Designing a Minibinder for a Bacterial Ester Cyclase

The starting design is a 73-residue helical minibinder that sits against a largely hydrophobic face of a bacterial ester cyclase.

Target: MHPNEMLVRRWFQEVWNERRLEAADELLCEDCAATDLHSGAGRSREEMKQLCTRLQQAIPDITFTVEEVLAADDRVALRWRARGSAAGPAGPVPVDIGGLSFAHIEGGRATRIWDAWDKLGLLQQLGHIPRELDPAAML

Starting binder: SIPVVHQIFSPDDLLDIFGVQIILIDRGLTEEGAKSLDEAAQIVAKRFKFPEETAELLKILYRIWKKRKEEAS

Predicted starting complex, target first:
């Protein structure tokens, strides 16, 4: 297995699944920037730890699965899913959304991350947006 | 639920996602005679076939958007 593939698998397993936030210090550079492709907003290493905590509070059983990784030199691309149960008015609601990430890795630590994940799908699964939108609503 | 949404999504994410609905709520209040934010949000939610829980989210987002707009002026 490519060392950089192992690094991204450790990132999801140790930090996001096992809640070992201190592992982020081993896996990401201090000045690592993680970009949300939707908004273009960047998160620092410390803000990623905060996001992990907020996500765990919202979906306590959330589990990430790394589905496919392509690693070449200092670059890694991956496909992942997040699954869990979120609180809803009629009881727990299952969530299952996919995401893609791209990372630059130097000296065994990530220096840049770009994330895109299915925000619309999550809002649909949470019951806030219907799965079929009526185009006539815009007229 | 609304608390789950706010833990996962930033206010900027939600304002981008629901931007059209926020603009339409503002027009309902300022131009189309809605009597309250609740009425304006319910009308917009019904138009897009959003459930009532989403109408409550839209009211929260409208207040955030309106406050930011007033501070920027």
């Amino acid at each position: 297995m490519h060392p950089n593939e192992m690094l991204v698998r450790r990132w999801f397993q140790e930090v996001w699944n096992e809640r070992r936030l201190e592992a982020a210090d081993e896996l990401l550079c201090e000045d690592c920037a993680a970009t949300d492709l939707h908004s273009g907003a960047g998160r620092s290493r410390e803000e990623m730890k905060q996001l992990c905590t907020r996500l765990q509070q919202a979906i306590p059983d959330i589990t990430f699965t790394v589905e496919e990784v392509l690693a070449a030199d200092d670059r890694v691309a991956l496909r992942w899913r997040a699954r869990g149960s979120a609180a809803g008015p009629a009881g727990p609601v299952p969530v299952d959304i996919g995401g893609l990430s791209f990372a630059h890795i130097e000296g065994g630590r990530a220096t840049r991350i770009w994330d895109a994940w299915d925000k619309l799908g999550l809002l649909q699964q949470l019951g806030h947006i219907p799965r079929e939108l009526d185009p006539a609503a815009m007229l | 639920s609304i608390p789950v949404v706010h833990q996962i999504f930033s206010p900027d994410d939600l304002l981008d996602i629901f931007g059209v609905q926020i603009i339409l709520i503002d027009r309902g209040l300022t131009e189309e005679g809605a009597k309250s934010l609740d009425e304006a949000a319910q009308i917009v939610a019904k138009r897009f076939k959003f459930p009532e829980e989403t109408a409550e989210l839209l009211k929260i987002l409208y207040r955030i958007w309106k406050k930011r707009k007033e501070e920027a002026s």

Structures, contacts and binding outcomes here all come from computation, not experiment. Residues are the binder's unless marked as the target's.

Helix 1 and the following loop lay I8 and F9 against target L55, I59, W117, L122 and L123. Helix 2 adds I17, F18 and a salt bridge from D13 to target K119. Helix 3 reaches target A137 and M138, while helix 4 meets target H128. Each mutant is compared with the parent, the best design so far.

1. D13 pairs with target K119, F18 packs against target L123 and I129, and R47 hydrogen-bonds to the target's A137 backbone. Is the D13E, F18V, R47L mutant predicted to strengthen or weaken binding? Prediction: It weakens it. E13 keeps the salt bridge, but V18 has no lasting contact and L47 only grazes target A137. Either loss could be responsible.

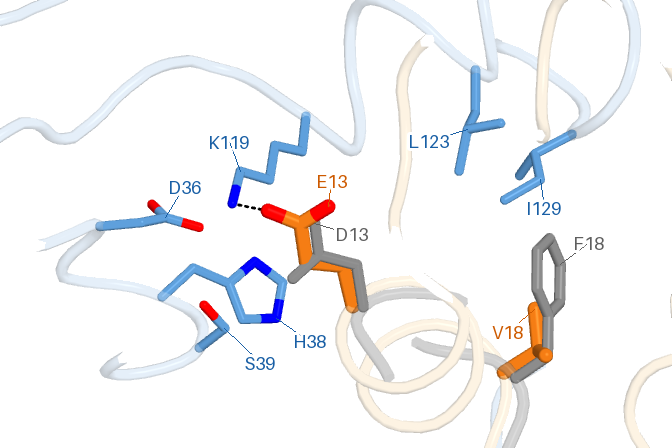
D13E and F18V near target K119, L123 and I129, with old side chains gray, new ones orange and target residues blue. Each close-up shows one of several predicted models, with close polar atoms joined by dashes; the text goes by what most predictions agree on, which may be fewer bonds.

2. Q7, in helix 1, hydrogen-bonds to target R54 and Q57 and touches target A58, while F18 rests on target L123 and I129. How is binding affected by Q7L with F18Y? Prediction: Very negatively. No reliable bound arrangement emerges, so contacts cannot show which substitution matters.

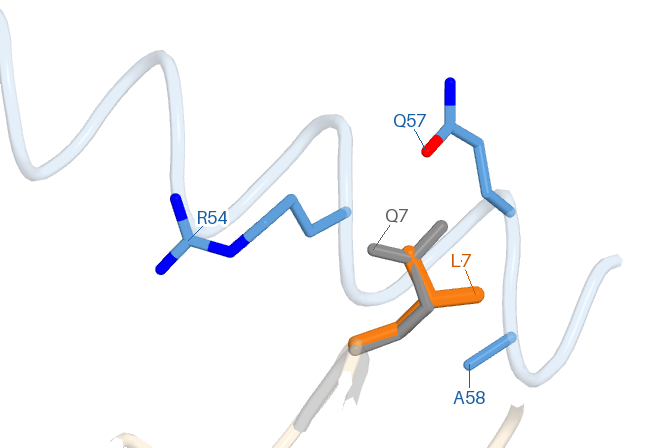
Q7L with target R54, Q57 and A58.

3. F48, in helix 3, lies against target A137 and M138. Would the F48Y mutant bind less well than the parent? Prediction: No, it would bind better. Y48 keeps only target M138, but F18 now reaches that methionine too, Q21 hydrogen-bonds to its backbone, and V20 gains target L139. The benefit may come from helix 2 settling against the target's C-terminal end. This mutant becomes the parent.

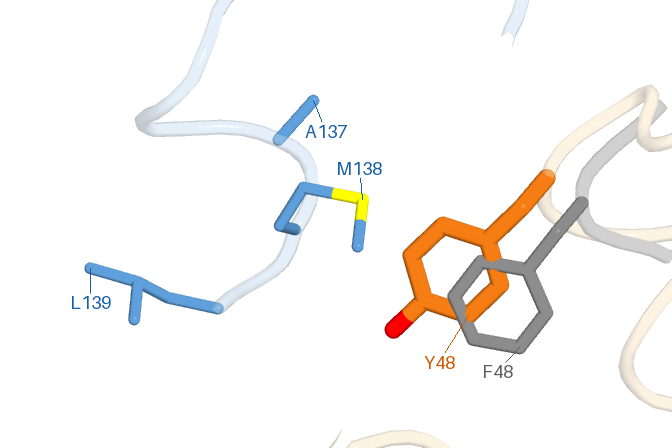
F48Y with target A137, M138 and L139.

4. F18 now touches target L123, I129 and M138, and T54, in helix 4, hydrogen-bonds to both backbone and side chain of target H128. Briefly, what is the expected effect of F18D with T54Y? Prediction: Greatly diminished binding. The complex cannot be modelled with confidence. A charge among hydrophobic residues and a bulky ring replacing a small hydrogen-bonding group are both plausible causes.

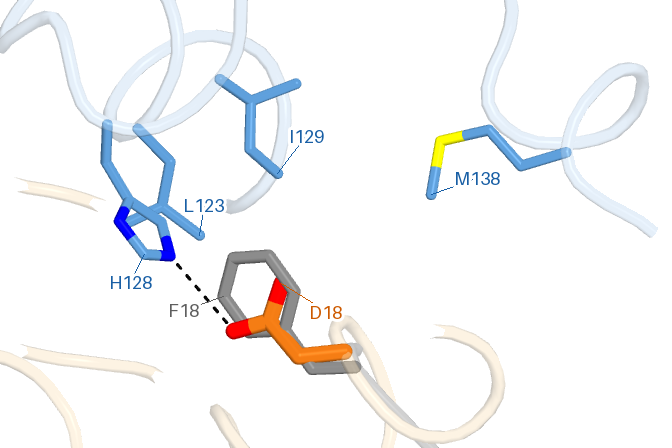
F18D with target L123, H128, I129 and M138.

5. The F18 ring sits among target L123, I129 and M138. What happens to affinity when F18Y is introduced alone? Prediction: Affinity falls sharply. Y18 gains a hydrogen bond to the target's H128 backbone but loses target M138. The Q7 and Q21 hydrogen bonds and V20's contact with target L139 also go. Accommodating the hydroxyl probably shifts a snug hydrophobic fit.

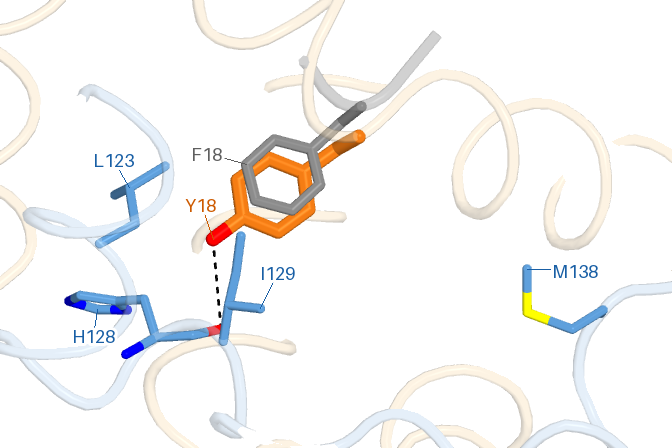
F18Y with target L123, H128, I129 and M138.

6. F9, in the loop after helix 1, contacts target W117, K119, L122 and L123, and F18 contacts target L123, I129 and M138. Does F9I with F18M make a better binder? Prediction: No, a much worse one. I9 keeps the same neighbours, while M18 retains only target I129. New polar contacts elsewhere do not compensate, suggesting that one or both rings fill space better than their replacements.

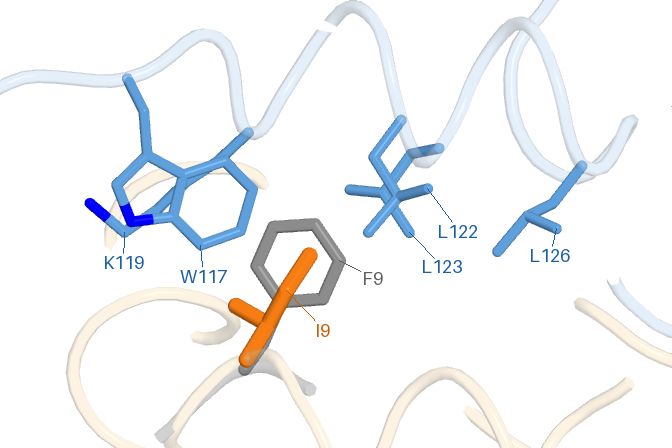
F9I with target W117, K119, L122 and L123.

7. Q7 hydrogen-bonds to target Q57 and touches target A58. Is Q7H predicted to strengthen or weaken binding? Prediction: Neither; it stays about the same. H7 keeps target A58 and trades the Q57 bond for one from its own backbone to target R54, while Y48 loses target M138. The glutamine's hydrogen bond seems dispensable. The parent stays.

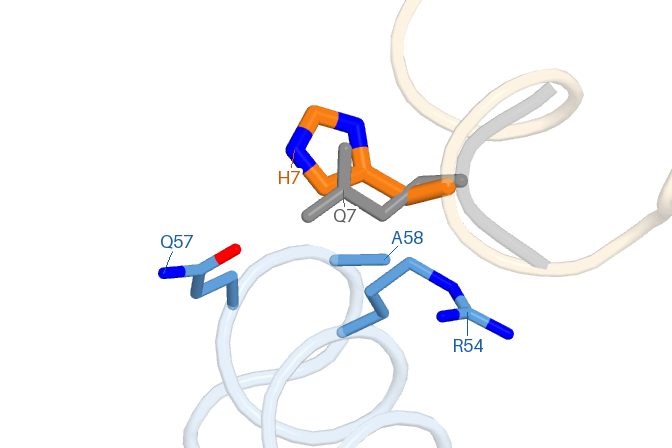
Q7H with target R54, Q57 and A58.

8. Q7 meets target Q57 and A58. In helix 2, D12 brushes target S39 and V20 packs against target M138 and L139. How is binding affected by Q7H, D12S and V20I together? Prediction: Negatively. H7 touches target R54 and A58, but S12 and I20 make no stable contact, and F18 and Q21 lose their links to target M138. Since Q7H alone is neutral, suspicion falls on the helix 2 substitutions.

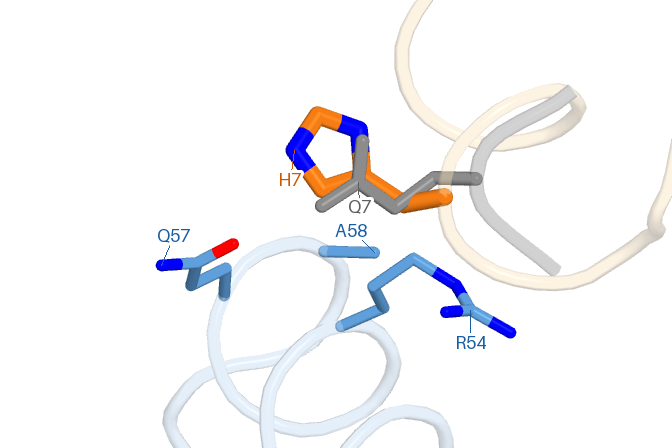
Q7H with target R54, Q57 and A58.

9. I17 packs against target L123, Q21 bonds to the target's M138 backbone, and Y48 touches that methionine. Would the I17R, Q21I, Y48F mutant bind less well than the parent? Prediction: Yes, far less well. No dependable pose is found. The mutant puts a charge beside a leucine, removes a hydrogen-bonding side chain and undoes an earlier gain, and any of these could contribute.

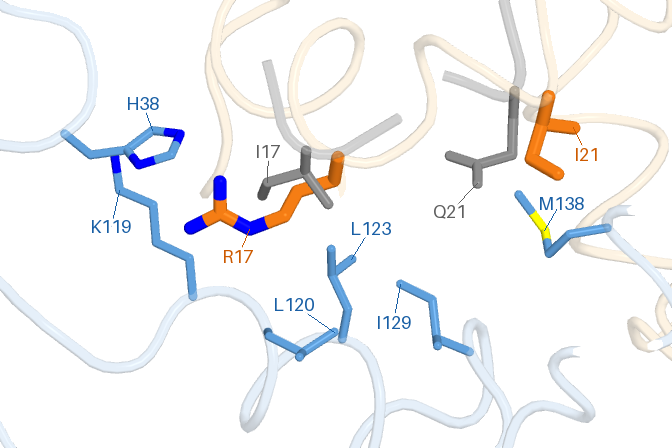
I17R and Q21I near target H38, K119, L123 and M138.

10. F9 nestles among target W117, K119, L122 and L123. In short, what effect is expected from F9N? Prediction: Diminished binding. N9 makes only glancing contact with the first three, and a new hydrogen bond from D13 to target S39 does not offset the loss. A small polar amide likely leaves this hydrophobic patch poorly covered.

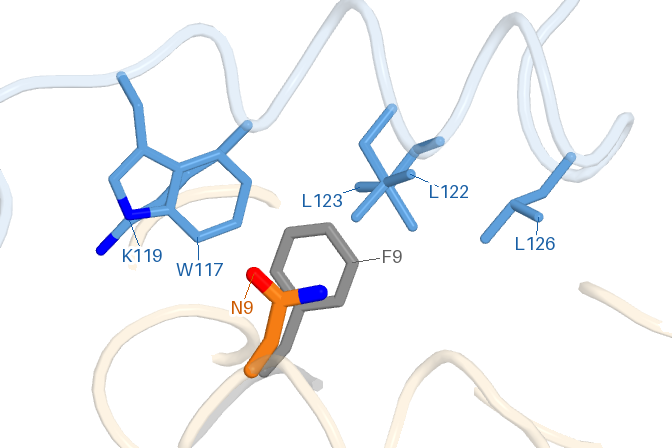
F9N with target W117, K119, L122 and L123.

11. V4, in helix 1, touches target L126, and P51, in the loop before helix 4, touches target H128. What happens to affinity with V4M and P51W? Prediction: Affinity drops steeply. The binder has no convincing placement. Both side chains grow, so crowding is possible, as is a change in loop shape without proline.

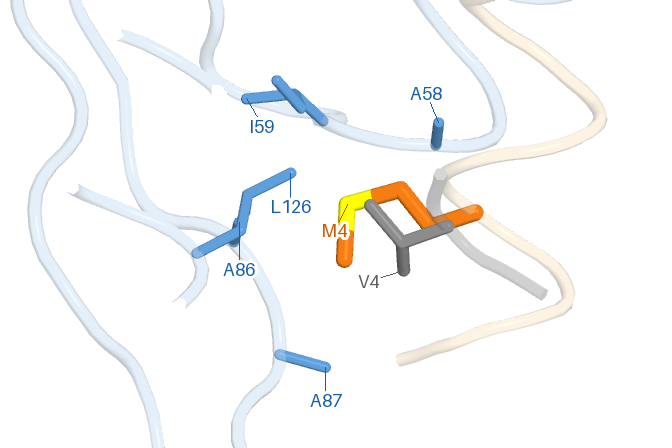
V4M with target A58, A87 and L126.

12. Q7 meets target Q57 and A58, V20 meets target M138 and L139, and R63, in helix 4, has no regular target partner. Do Q7K, V20D and R63K make a better binder? Prediction: No, it is about the same. K7 hydrogen-bonds to target R54 and Q57 and packs along target Q57 and A58. D20 and K63 make no persistent contact, and F18 and Q21 lose their links to target M138. Gains at position 7 may balance those losses. The parent stays.

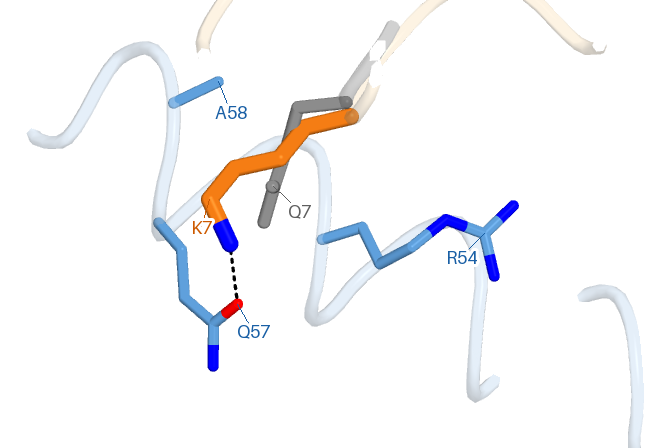
Q7K with target R54, Q57 and A58.

13. I17 lies against target L123, and T54 hydrogen-bonds to target H128. Is I17E with T54V predicted to strengthen or weaken binding? Prediction: It weakens it greatly. No trustworthy complex results. Valine resembles threonine in shape but lacks its hydroxyl, and glutamate brings charge to a hydrophobic contact; their effects cannot be separated.

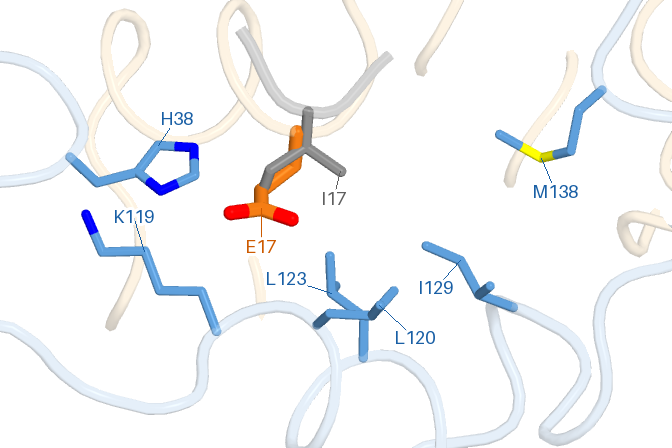
I17E with target H38, K119 and L123.

14. Q7 contacts target Q57 and A58, and V20 contacts target M138 and L139. How is binding affected by Q7L with V20P? Prediction: Positively. L7 packs against target R54, Q57 and A58, with a backbone hydrogen bond to that arginine. P20 keeps valine's partners, and I17 gains target K119. Leucine may suit the nonpolar stems of these polar target side chains, though neither substitution is tested alone. Both enter the new parent.

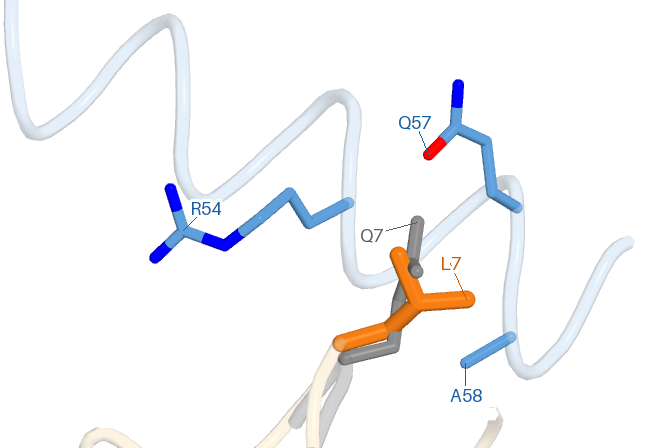
Q7L with target R54, Q57 and A58.

15. D16, in helix 2, touches target H38, P20 touches target M138 and L139, and E53, in helix 4, touches target H128. Would the D16A, P20Q, E53K mutant bind less well than the parent? Prediction: No, it would bind better. A16 meets target S39, Q20 keeps target L139, and K53 bonds to the target's L126 backbone while packing against target G127 and H128. D12 and I17 gain target A41 and H38, respectively. Lysine can donate a hydrogen bond to a backbone carbonyl, unlike glutamate, which may explain part of the gain. All three substitutions carry forward.

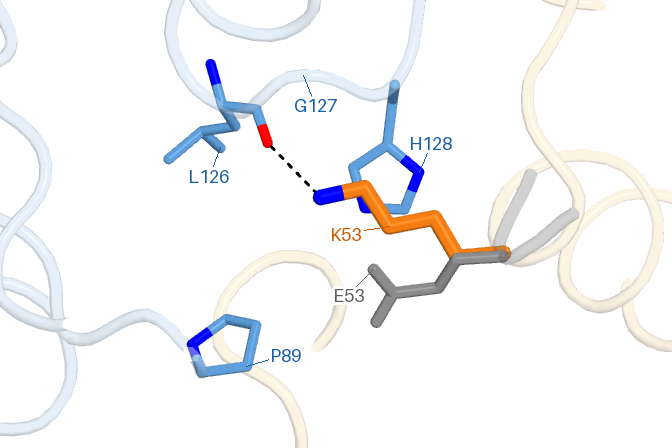
E53K with target L126, G127 and H128.

16. V4 fits against target A58, A87 and L126, and K53 bonds to the target's L126 backbone. Put briefly, what is the expected effect of V4Y with K53F? Prediction: Strongly diminished binding. Both rings reach target P89, and Y4 hydrogen-bonds to target H128. However, position 4 loses target A58, position 53 loses its hydrogen bond, and I8 loses target L122. The added bulk may displace helix 1.

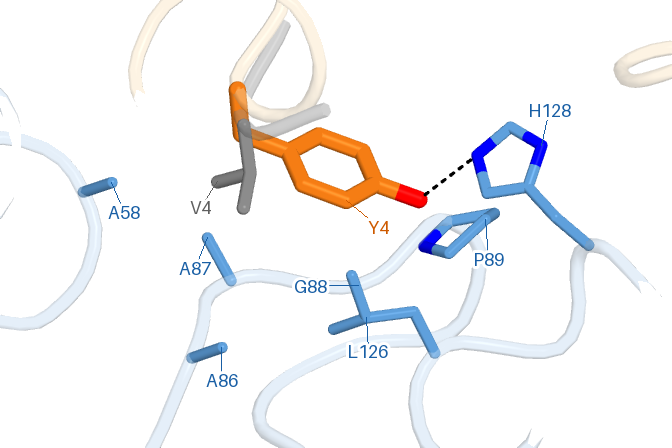
V4Y with target A58, A87, P89, L126 and H128.

17. I17 packs against target H38, K119 and L123. Does I17Q make a better binder? Prediction: No, a worse one. Q17 keeps target H38 and L123 but loses target K119, while F18, Q21 and F50 stop packing against target M138. A branched hydrophobic side chain probably seats helix 2 better than a polar one.

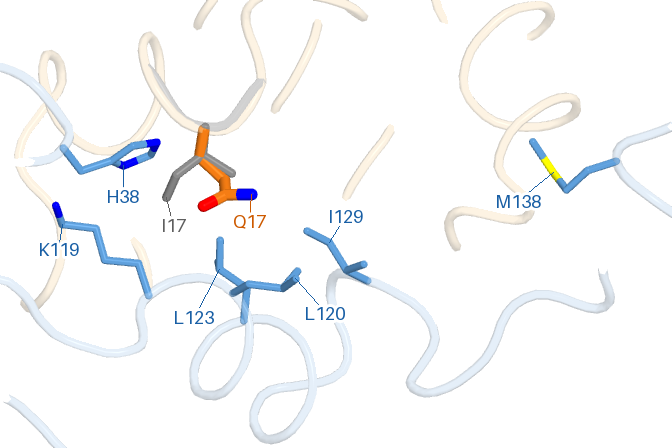
I17Q with target H38, K119 and L123.

The best design overall is mutant 15, which carries Q7L, D16A, V20Q, F48Y and E53K relative to the start. It is predicted to bind far better, with a confidently modelled interface.

Final binder: SIPVVHLIFSPDDLLAIFGQQIILIDRGLTEEGAKSLDEAAQIVAKRYKFPEKTAELLKILYRIWKKRKEEAS

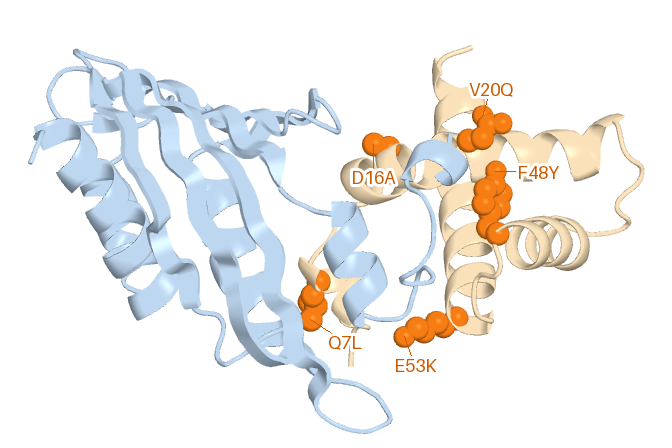
The final complex, with the target pale blue, the binder pale orange and side chains that differ from the start as orange spheres.

What does this target want from a binder? The predictions favor a hydrophobic centre, with I8 against target L55 and I59, F9 against target W117, L122 and L123, I17 beside target L123, and F18 among target L123, I129 and M138. Single substitutions support phenylalanine at 9 and 18 and isoleucine at 17. Tyrosine is favored at 48, perhaps indirectly, since it has no steady target contact in the final model.

Around that centre, the best model keeps D13 paired with target K119 and uses Q21, K53 and T54 to hydrogen-bond to the target's backbone at M138, L126 and H128. Positions 7 and 20 accept varied chemistry, with leucine and glutamine in the best combination. The predictions argue against polar side chains at 9, 17 and 18, even one added hydroxyl at 18. On the weaker evidence of combined substitutions, they also disfavor extra bulk at 4 and 51 and any loss of threonine at 54.